Client: The target is a globin domain-containing protein from Hyphomicrobiales, and the binder is a nanobody, with each chain numbered sequentially.

Target sequence: MTEDDIALVRESFAQLNRRRTETAVLFYGRLFEIAPETRALFKDDLAIQRAALMEFLAVVMATLRDPRGLKILLRKLGRSHRGYGVADRHYDQVGEALLWTLRTSLGEGFGPQMERVWTTLYAEIASTMMTADLEA

Starting nanobody: QVQLQESGGGLVQPGGSLRLSCIASGRIDDFDLLGWFRQVPGKERTFVSGILVIIDLTYYVNSVKGRFTISRDRAKNTVYLQMNSLKPEDTAVYYCAAIDFVTFRMYWGQGTQVTVSS

Backbone model:
């Protein structure tokens, strides 16, 4: 990622983070609308899940310049999520929900460049998680 | 089950310092993220600082960078928040948290009050 890309993602995340509860509500609401079966993968109170989502994104923001630690975490998560019944299609649905949340929350502030950078970032995250076992 | 217990809160003058501690009943190394959150009455709980356990990466919300330092002592199973140059805006109940990103489970302490006032 370029320094301009990093700045764009961090600035858009800062806007989402000022409205953490609203952001997470939008995301899970959309995810469960497009993939209702994913609700069974989340056993705890949604308030707990909302906080954890926002912290995961904060970790991503903190690691954009040096993603080595993030990749280690993502491989652990990818291996574990297969055991919980997370399928490859669920990663596509999560990505769709995330991009929808950004577009809805930021409105006109979510332009084509911001969408491309977020799409690329999410694709890297999802690919790392989905291929974790294949790289062993 | 993990239980978290905060301590170290209190009343302090602006510019002062406090050190918060959080002792866990389970191993803190088993979590993905260890962190501190704070809550002002009538508002939602907000992130302050965290440690990504795998690589000991610390990170902070912008309003506390340079003033607060998060750390941990693995032998004592304890997470700390050193708070320097305290401002009235830092007044809140501070919560310790441990997060497992595999299950998206969060464990919270009961909170400790920090009050910054003349």
């Amino acid at each position: 990622m370029t320094e301009d890309d990093i700045a764009l993602v961090r600035e858009s995340f800062a806007q989402l983070n000022r409205r953490r509860t609203e952001t997470a509500v939008l995301f899970y609401g959309r995810l469960f609308e497009i993939a209702p079966e994913t609700r069974a993968l989340f056993k705890d109170d949604l308030a707990i899940q909302r906080a954890a989502l926002m912290e995961f994104l904060a970790v991503v923001m903190a690691t954009l310049r040096d993603p080595r630690g993030l990749k280690i975490l993502l491989r652990k998560l990818g291996r574990s999520h297969r055991g919980y019944g997370v399928a490859d299609r669920h990663y596509d649905q999560v990505g769709e929900a995330l991009l929808w949340t950004l577009r809805t929350s930021l409105g006109e502030g979510f332009g084509p460049q911001m969408e491309r950078v977020w799409t690329t970032l999410y694709a890297e995250i999802a690919s790392t998680m989905m291929t974790a076992d294949l790289e062993a | 089950q993990v239980q978290l217990q905060e301590s170290g809160g209190g009343l302090v003058q602006p510019g002062g310092s406090l050190r918060l501690s959080c002792i866990a009943s389970g191993r803190i190394d088993d979590f993905d993220l260890l962190g501190w959150f704070r809550q002002v009455p009538g508002k939602e709980r907000t992130f302050v600082s965290g440690i990504l356990v795998i690589i000991d990466l610390t990170y902070y919300v912008n309003s506390v960078k340079g003033r607060f330092t998060i750390s941990r002592d693995r032998a004592k199973n304890t997470v700390y928040l050193q708070m320097n140059s305290l401002k009235p805006e830092d007044t809140a109940v501070y919560y310790c948290a441990a997060i497992d990103f595999v299950t998206f489970r969060m464990y919270w302490g009961q909170g400790t009050q920090v009050t910054v006032s003349s």

Consultant: Every structure and outcome here comes from prediction, and none from measurement.

Client: The first round is F101L in the nanobody's CDR3, where Phe101 lies against the target's Glu55, Phe56, Val59, Leu73 and Leu77. What happens?

Consultant: The mutation is computed to be strongly unfavorable, and no reliable binding pose emerges. Leucine is still hydrophobic, but probably lacks the reach and flat surface to fill this largely nonpolar site. The starting design remains our template, the best so far.

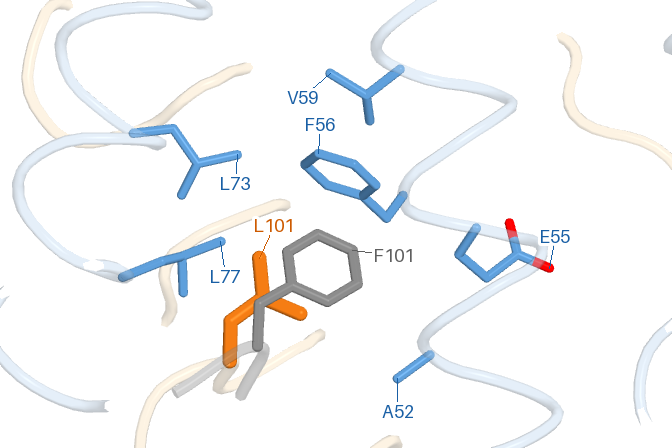
F101L beside target Glu55, Phe56, Val59, Leu73 and Leu77, with the old side chain gray, the new one orange and target residues blue. Each close-up shows one of several predicted models, with close polar atoms joined by dashes; the text goes by what most predictions agree on, which may be fewer bonds.

Client: What about R105A in CDR3? Arg105 forms a salt bridge with the target's Asp44.

Consultant: It is computed to be about neutral, so the template stays. Alanine only grazes target Asp44 and Ile48, and the backbone hydrogen bond from binder Phe104 to target Gln49 disappears. The salt bridge apparently adds little.

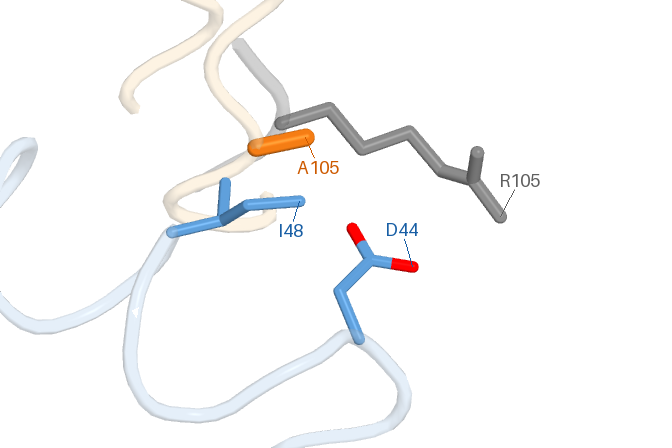
R105A with target Asp44 and Ile48.

Client: Val102 in CDR3 touches target Leu77, Ser80 and Tyr84, and its backbone hydrogen-bonds to His81. How does V102Y fare?

Consultant: This is computed to be highly unfavorable, and is dropped. The complex cannot be modelled with confidence, perhaps because a tyrosine ring is too large for the space valine occupies.

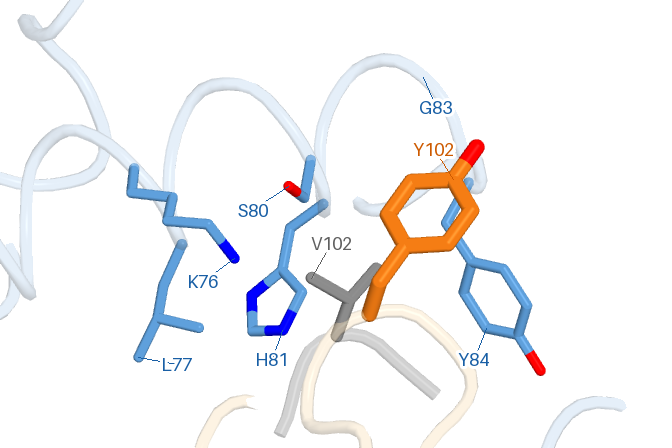
V102Y among target Leu77, Ser80, His81 and Tyr84.

Client: In CDR2, Tyr59 rests on the target's Ala58, Val59 and Ala62. What does Y59M do?

Consultant: The computed result is essentially unchanged, and the template keeps tyrosine. Methionine holds on to target Val59 and Ala62. Binder Leu33 shifts from target Glu55 to Val59, and binder Phe104 loses its hydrogen bond to Gln49. Nonpolar contact seems to matter more here than the ring or hydroxyl.

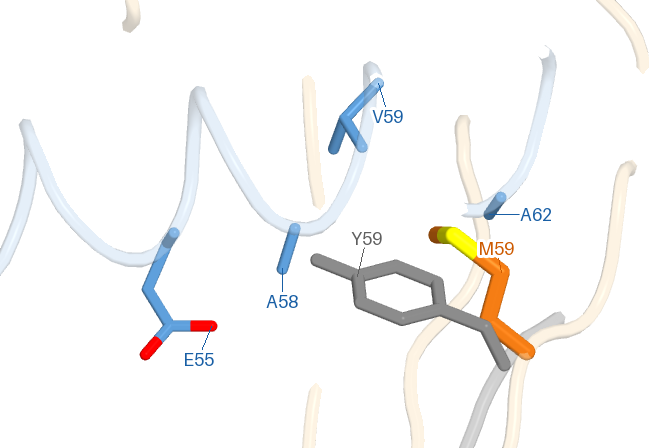
Y59M near target Ala58, Val59 and Ala62.

Client: And I99N, where the CDR3 isoleucine leans on target Glu55?

Consultant: That is computed to be very unfavorable, with no dependable pose, so isoleucine stays. A polar amide might seem suited to glutamate, but isoleucine may be covering its carbon stem or supporting the shape of CDR3.

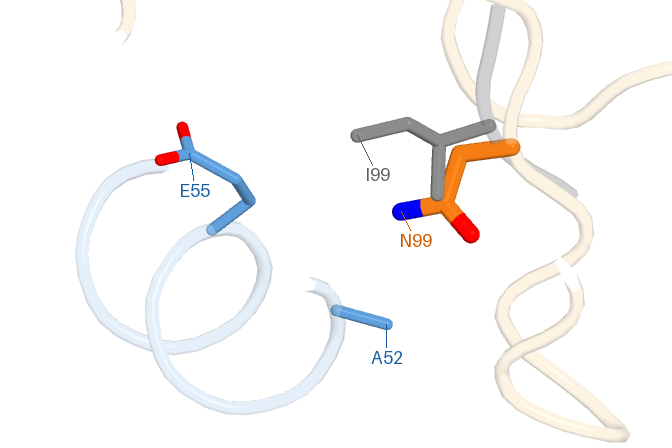
I99N with target Ala52 and Glu55.

Client: Phe104 in CDR3 contacts target Ala52 and makes that backbone hydrogen bond to Gln49. What comes of F104Y?

Consultant: Adding the hydroxyl is computed to be unfavorable, and the mutation is set aside. The pose becomes uncertain, so I can only infer that the ring's tip has no room or no partner for a polar group.

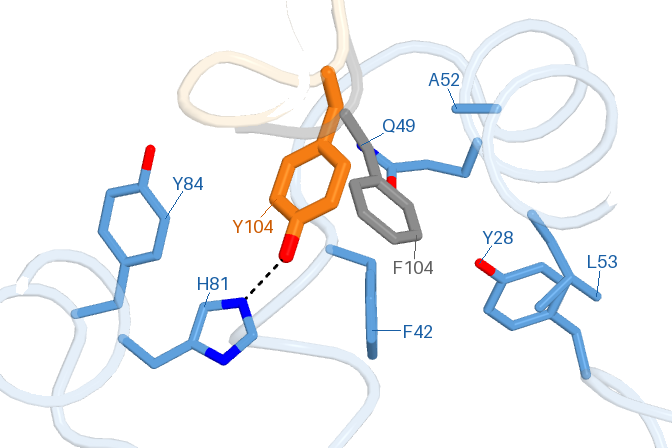
F104Y surrounded by target Tyr28, Gln49, Ala52 and Leu53.

Client: How about T103I? This CDR3 threonine sits against target Tyr84.

Consultant: T103I is computed to be favorable and enters the template. Isoleucine keeps the Tyr84 contact, and its backbone hydrogen-bonds to target Gln49. Binder Leu52, Ile54 and Phe104 gain contacts with target Leu73, Lys76 and Gln49, respectively. Binder Asp32 and Phe101 lose Leu73, and Tyr59 loses Ala58. A more hydrophobic branched side chain probably suits the tyrosine ring, though the rearrangement may contribute.

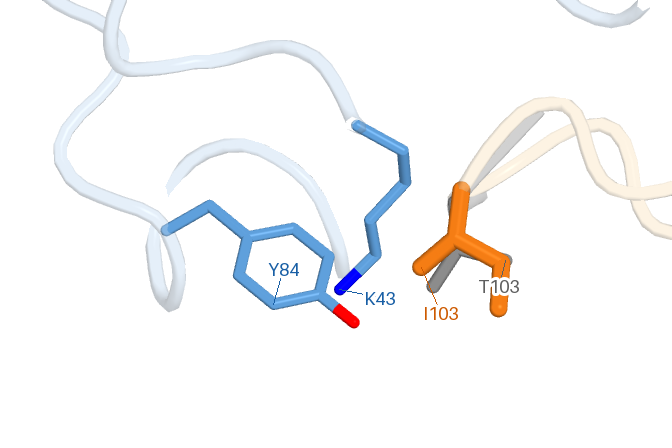
T103I near target Lys43 and Tyr84.

Client: In that template, CDR2's Leu52 touches target Val59 and Leu73. What is predicted for L52M?

Consultant: It is computed to be strongly unfavorable, so leucine stays. Methionine trades both partners for target Gly69. Binder Asp32 and Phe101 regain Leu73, but Ile54 loses it, and Phe104 loses target Leu53 and Phe56. Leucine's particular shape appears to help seat both loops.

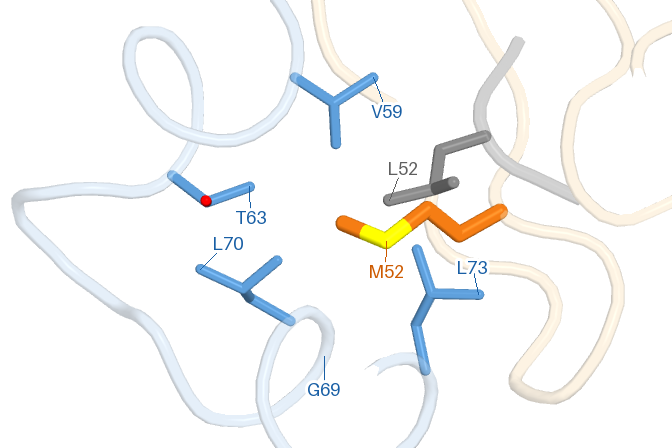
L52M with target Val59, Gly69 and Leu73.

Client: And L52W, replacing the same leucine between target Val59 and Leu73?

Consultant: Tryptophan, too, is computed to be very unfavorable and is discarded. No trustworthy pose results, plausibly because the ring is too bulky. With methionine, this suggests that hydrophobicity alone is insufficient here.

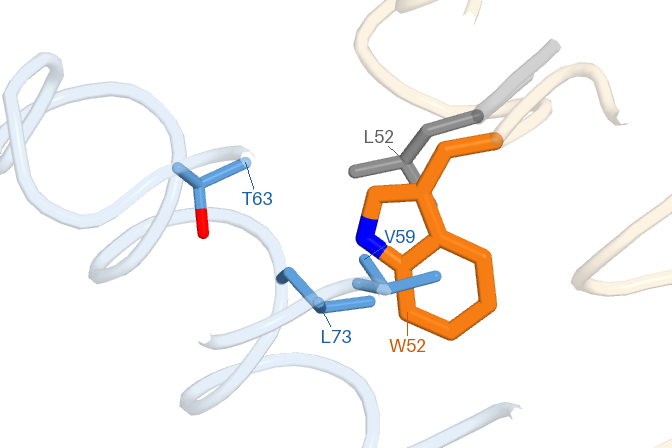
L52W beside target Val59, Thr63 and Leu73.

Client: Binder Val102 now contacts target Ser80 and Tyr84. What does V102A give?

Consultant: Trimming it is computed to be unfavorable, and valine is retained. Alanine makes a backbone hydrogen bond to target His81 but loses both packing contacts, while binder Phe104 loses Gln49. Given the tyrosine result, the site seems to prefer an intermediate size.

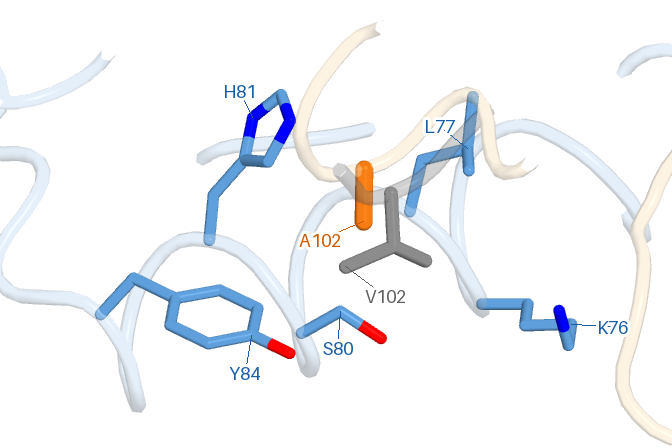
V102A with target Ser80, His81 and Tyr84.

Client: Leu57 in CDR2 lies against target Ala62. How does L57A turn out?

Consultant: The effect is computed to be unfavorable, leaving the template as it is. Alanine has no consistent target contact, and binder Phe104 loses target Phe56. The side chain is probably too short to reach the helix.

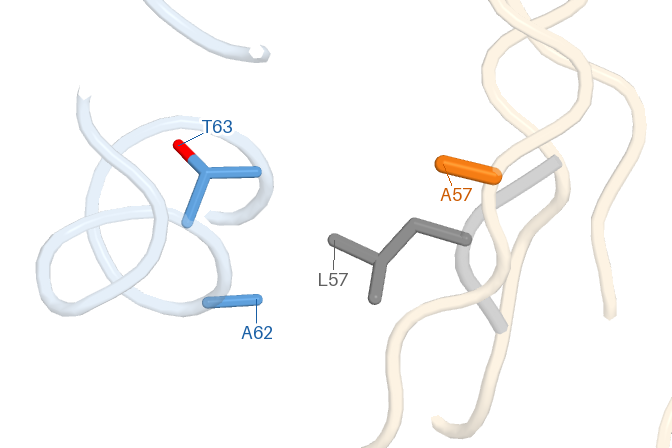
L57A facing target Ala62 and Thr63.

Client: What about I54V in CDR2, where isoleucine meets target Ile72, Leu73 and Lys76?

Consultant: It is computed to make little difference, and is not carried forward. Valine keeps all three partners, so the extra carbon looks dispensable.

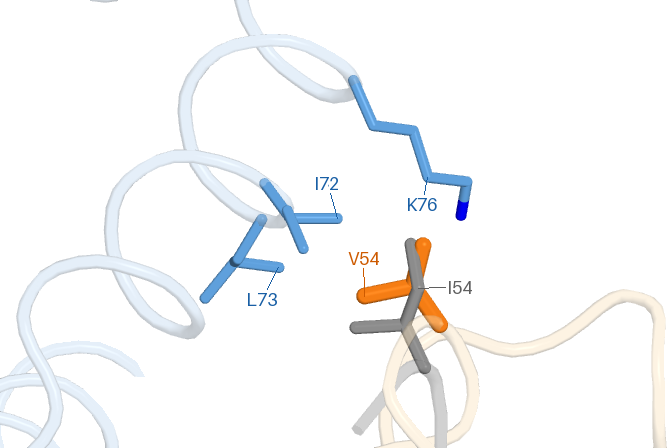
I54V against target Ile72, Leu73 and Lys76.

Client: In the current template, binder Arg105 merely brushes target Ile48. What happens with R105S?

Consultant: Serine is computed to be favorable and joins Ile103 in the template. It also just skims Ile48, and binder Phe104 loses its Gln49 contact, so the contacts don't explain the gain. Alanine was neutral on the earlier template, so smaller size alone may not be the reason.

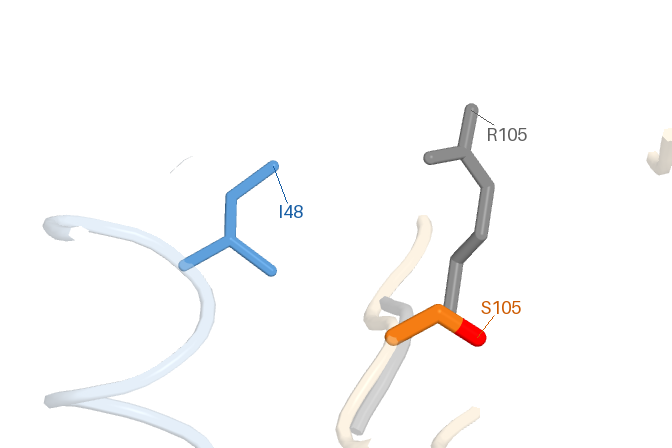
R105S near target Ile48.

Client: Binder Phe104 now rests on target Ala52, Leu53 and Phe56. What of F104A?

Consultant: Removing the ring is computed to be strongly unfavorable, so it stays. Alanine has only glancing contact with target Ile48, Gln49 and Ala52. Binder Asp32 and Phe101 pick up Leu73, and Val102 picks up Leu77, but CDR2 loses contacts with Ile72, Leu73 and Lys76. The ring likely anchors the pose in a nonpolar recess, which would also fit the tyrosine result.

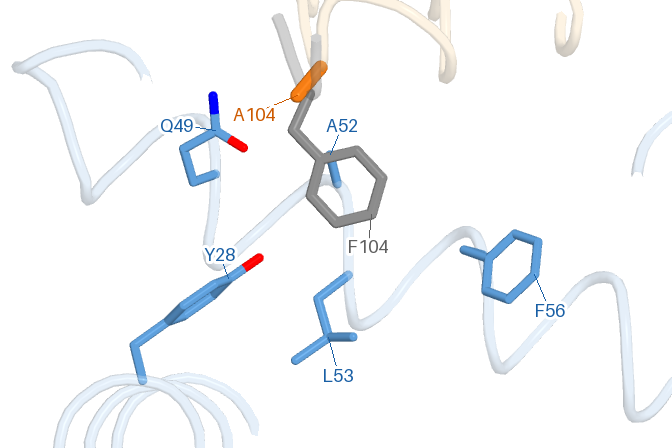
F104A among target Gln49, Ala52, Leu53 and Phe56.

Client: Binder Tyr59 still covers target Val59 and Ala62. How does Y59D do?

Consultant: Aspartate is computed to be highly unfavorable and is not kept. It scarcely reaches Ala62, and binder Leu52 loses target Leu73. A short, charged side chain is probably a poor match for this nonpolar patch.

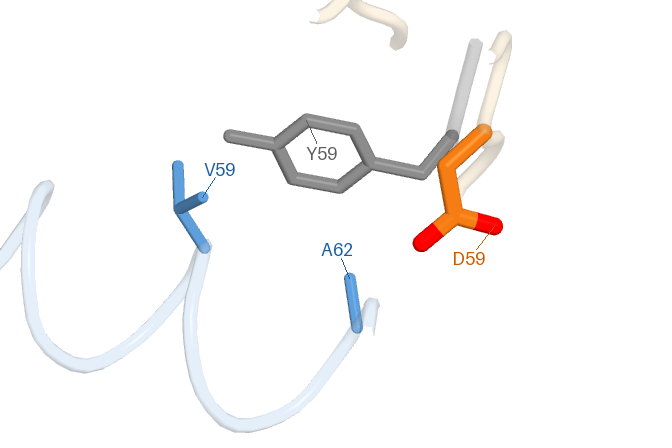
Y59D with target Val59 and Ala62.

Client: And Y59Q, for the same tyrosine on target Val59 and Ala62?

Consultant: It is computed to be unfavorable, though less so than aspartate, and tyrosine remains. Glutamine only brushes target Val59, Ala62 and Thr63, although binder Phe104 gains Gln49 and Met106 gains Ala52. Since the similarly sized methionine was tolerated, polarity is the likely problem.

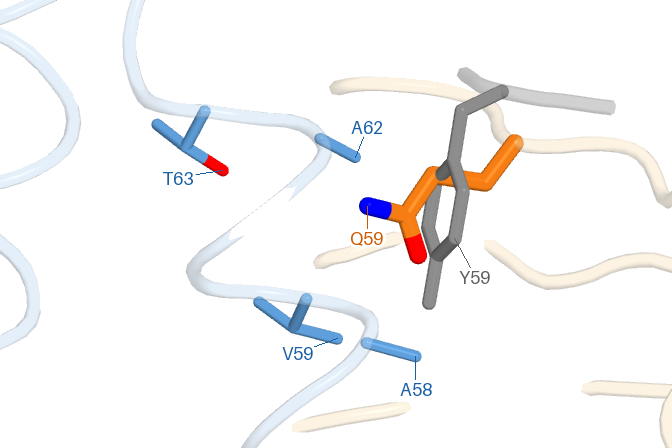
Y59Q near target Val59, Ala62 and Thr63.

Client: Binder Leu57 now makes only light contact with target Ala62 and Thr63. What does L57F bring?

Consultant: The mutation is computed to be favorable and goes into the template. Phenylalanine settles against both residues, and binder Met106 gains contacts with target Ile48 and Ala52. The larger ring seems to close a gap, consistent with the setback from alanine.

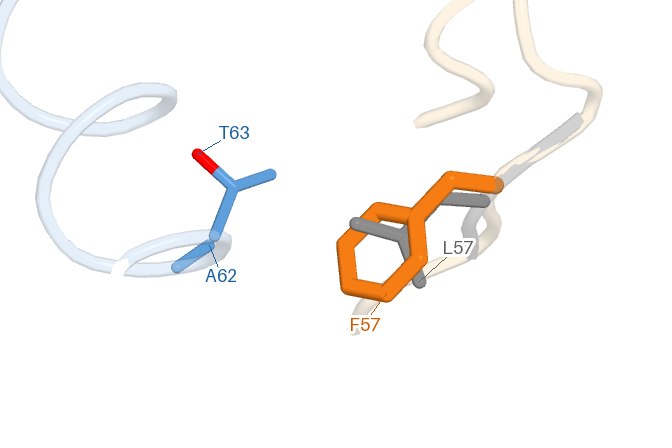
L57F beside target Ala62 and Thr63.

Client: Which design comes out best overall?

Consultant: The one carrying T103I, R105S and L57F. It is computed to be far more favorable than the start, with a confidently predicted interface.

Final nanobody: QVQLQESGGGLVQPGGSLRLSCIASGRIDDFDLLGWFRQVPGKERTFVSGILVIIDFTYYVNSVKGRFTISRDRAKNTVYLQMNSLKPEDTAVYYCAAIDFVIFSMYWGQGTQVTVSS

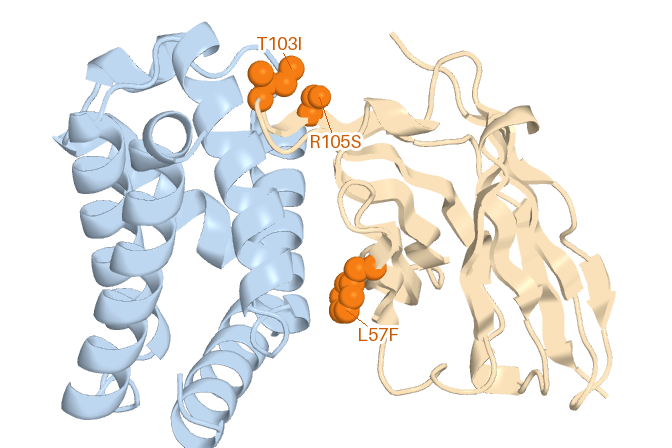
The final complex, with the target pale blue, the binder pale orange and side chains that differ from the start as orange spheres.

Client: So what does this target want from a binder?

Consultant: The predictions favor well-fitted hydrophobic side chains on its helices. In CDR3, they favor Phe101 against target Glu55, Phe56, Val59 and Leu77, and Phe104 against Ala52, Leu53 and Phe56. Branched nonpolar residues suit the positions between and nearby: Ile99 on target Glu55, Val102 on Ser80 and Tyr84, and Ile103 on Tyr84. Serine is preferred at binder position 105, where the original salt bridge appears unnecessary.

In CDR2, they favor Leu52 on target Val59 and Leu73, isoleucine or valine at 54, Phe57 on Ala62 and Thr63, and tyrosine or methionine at 59. Binder Asp32 also forms a modelled salt bridge with target Lys76, but its importance is untested.

On the binder, the predictions argue against shrinking positions 57, 101, 102 or 104, putting large rings at 52 or 102, using methionine at 52, adding a hydroxyl at 104, and placing amides at 59 or 99 or an acid at 59.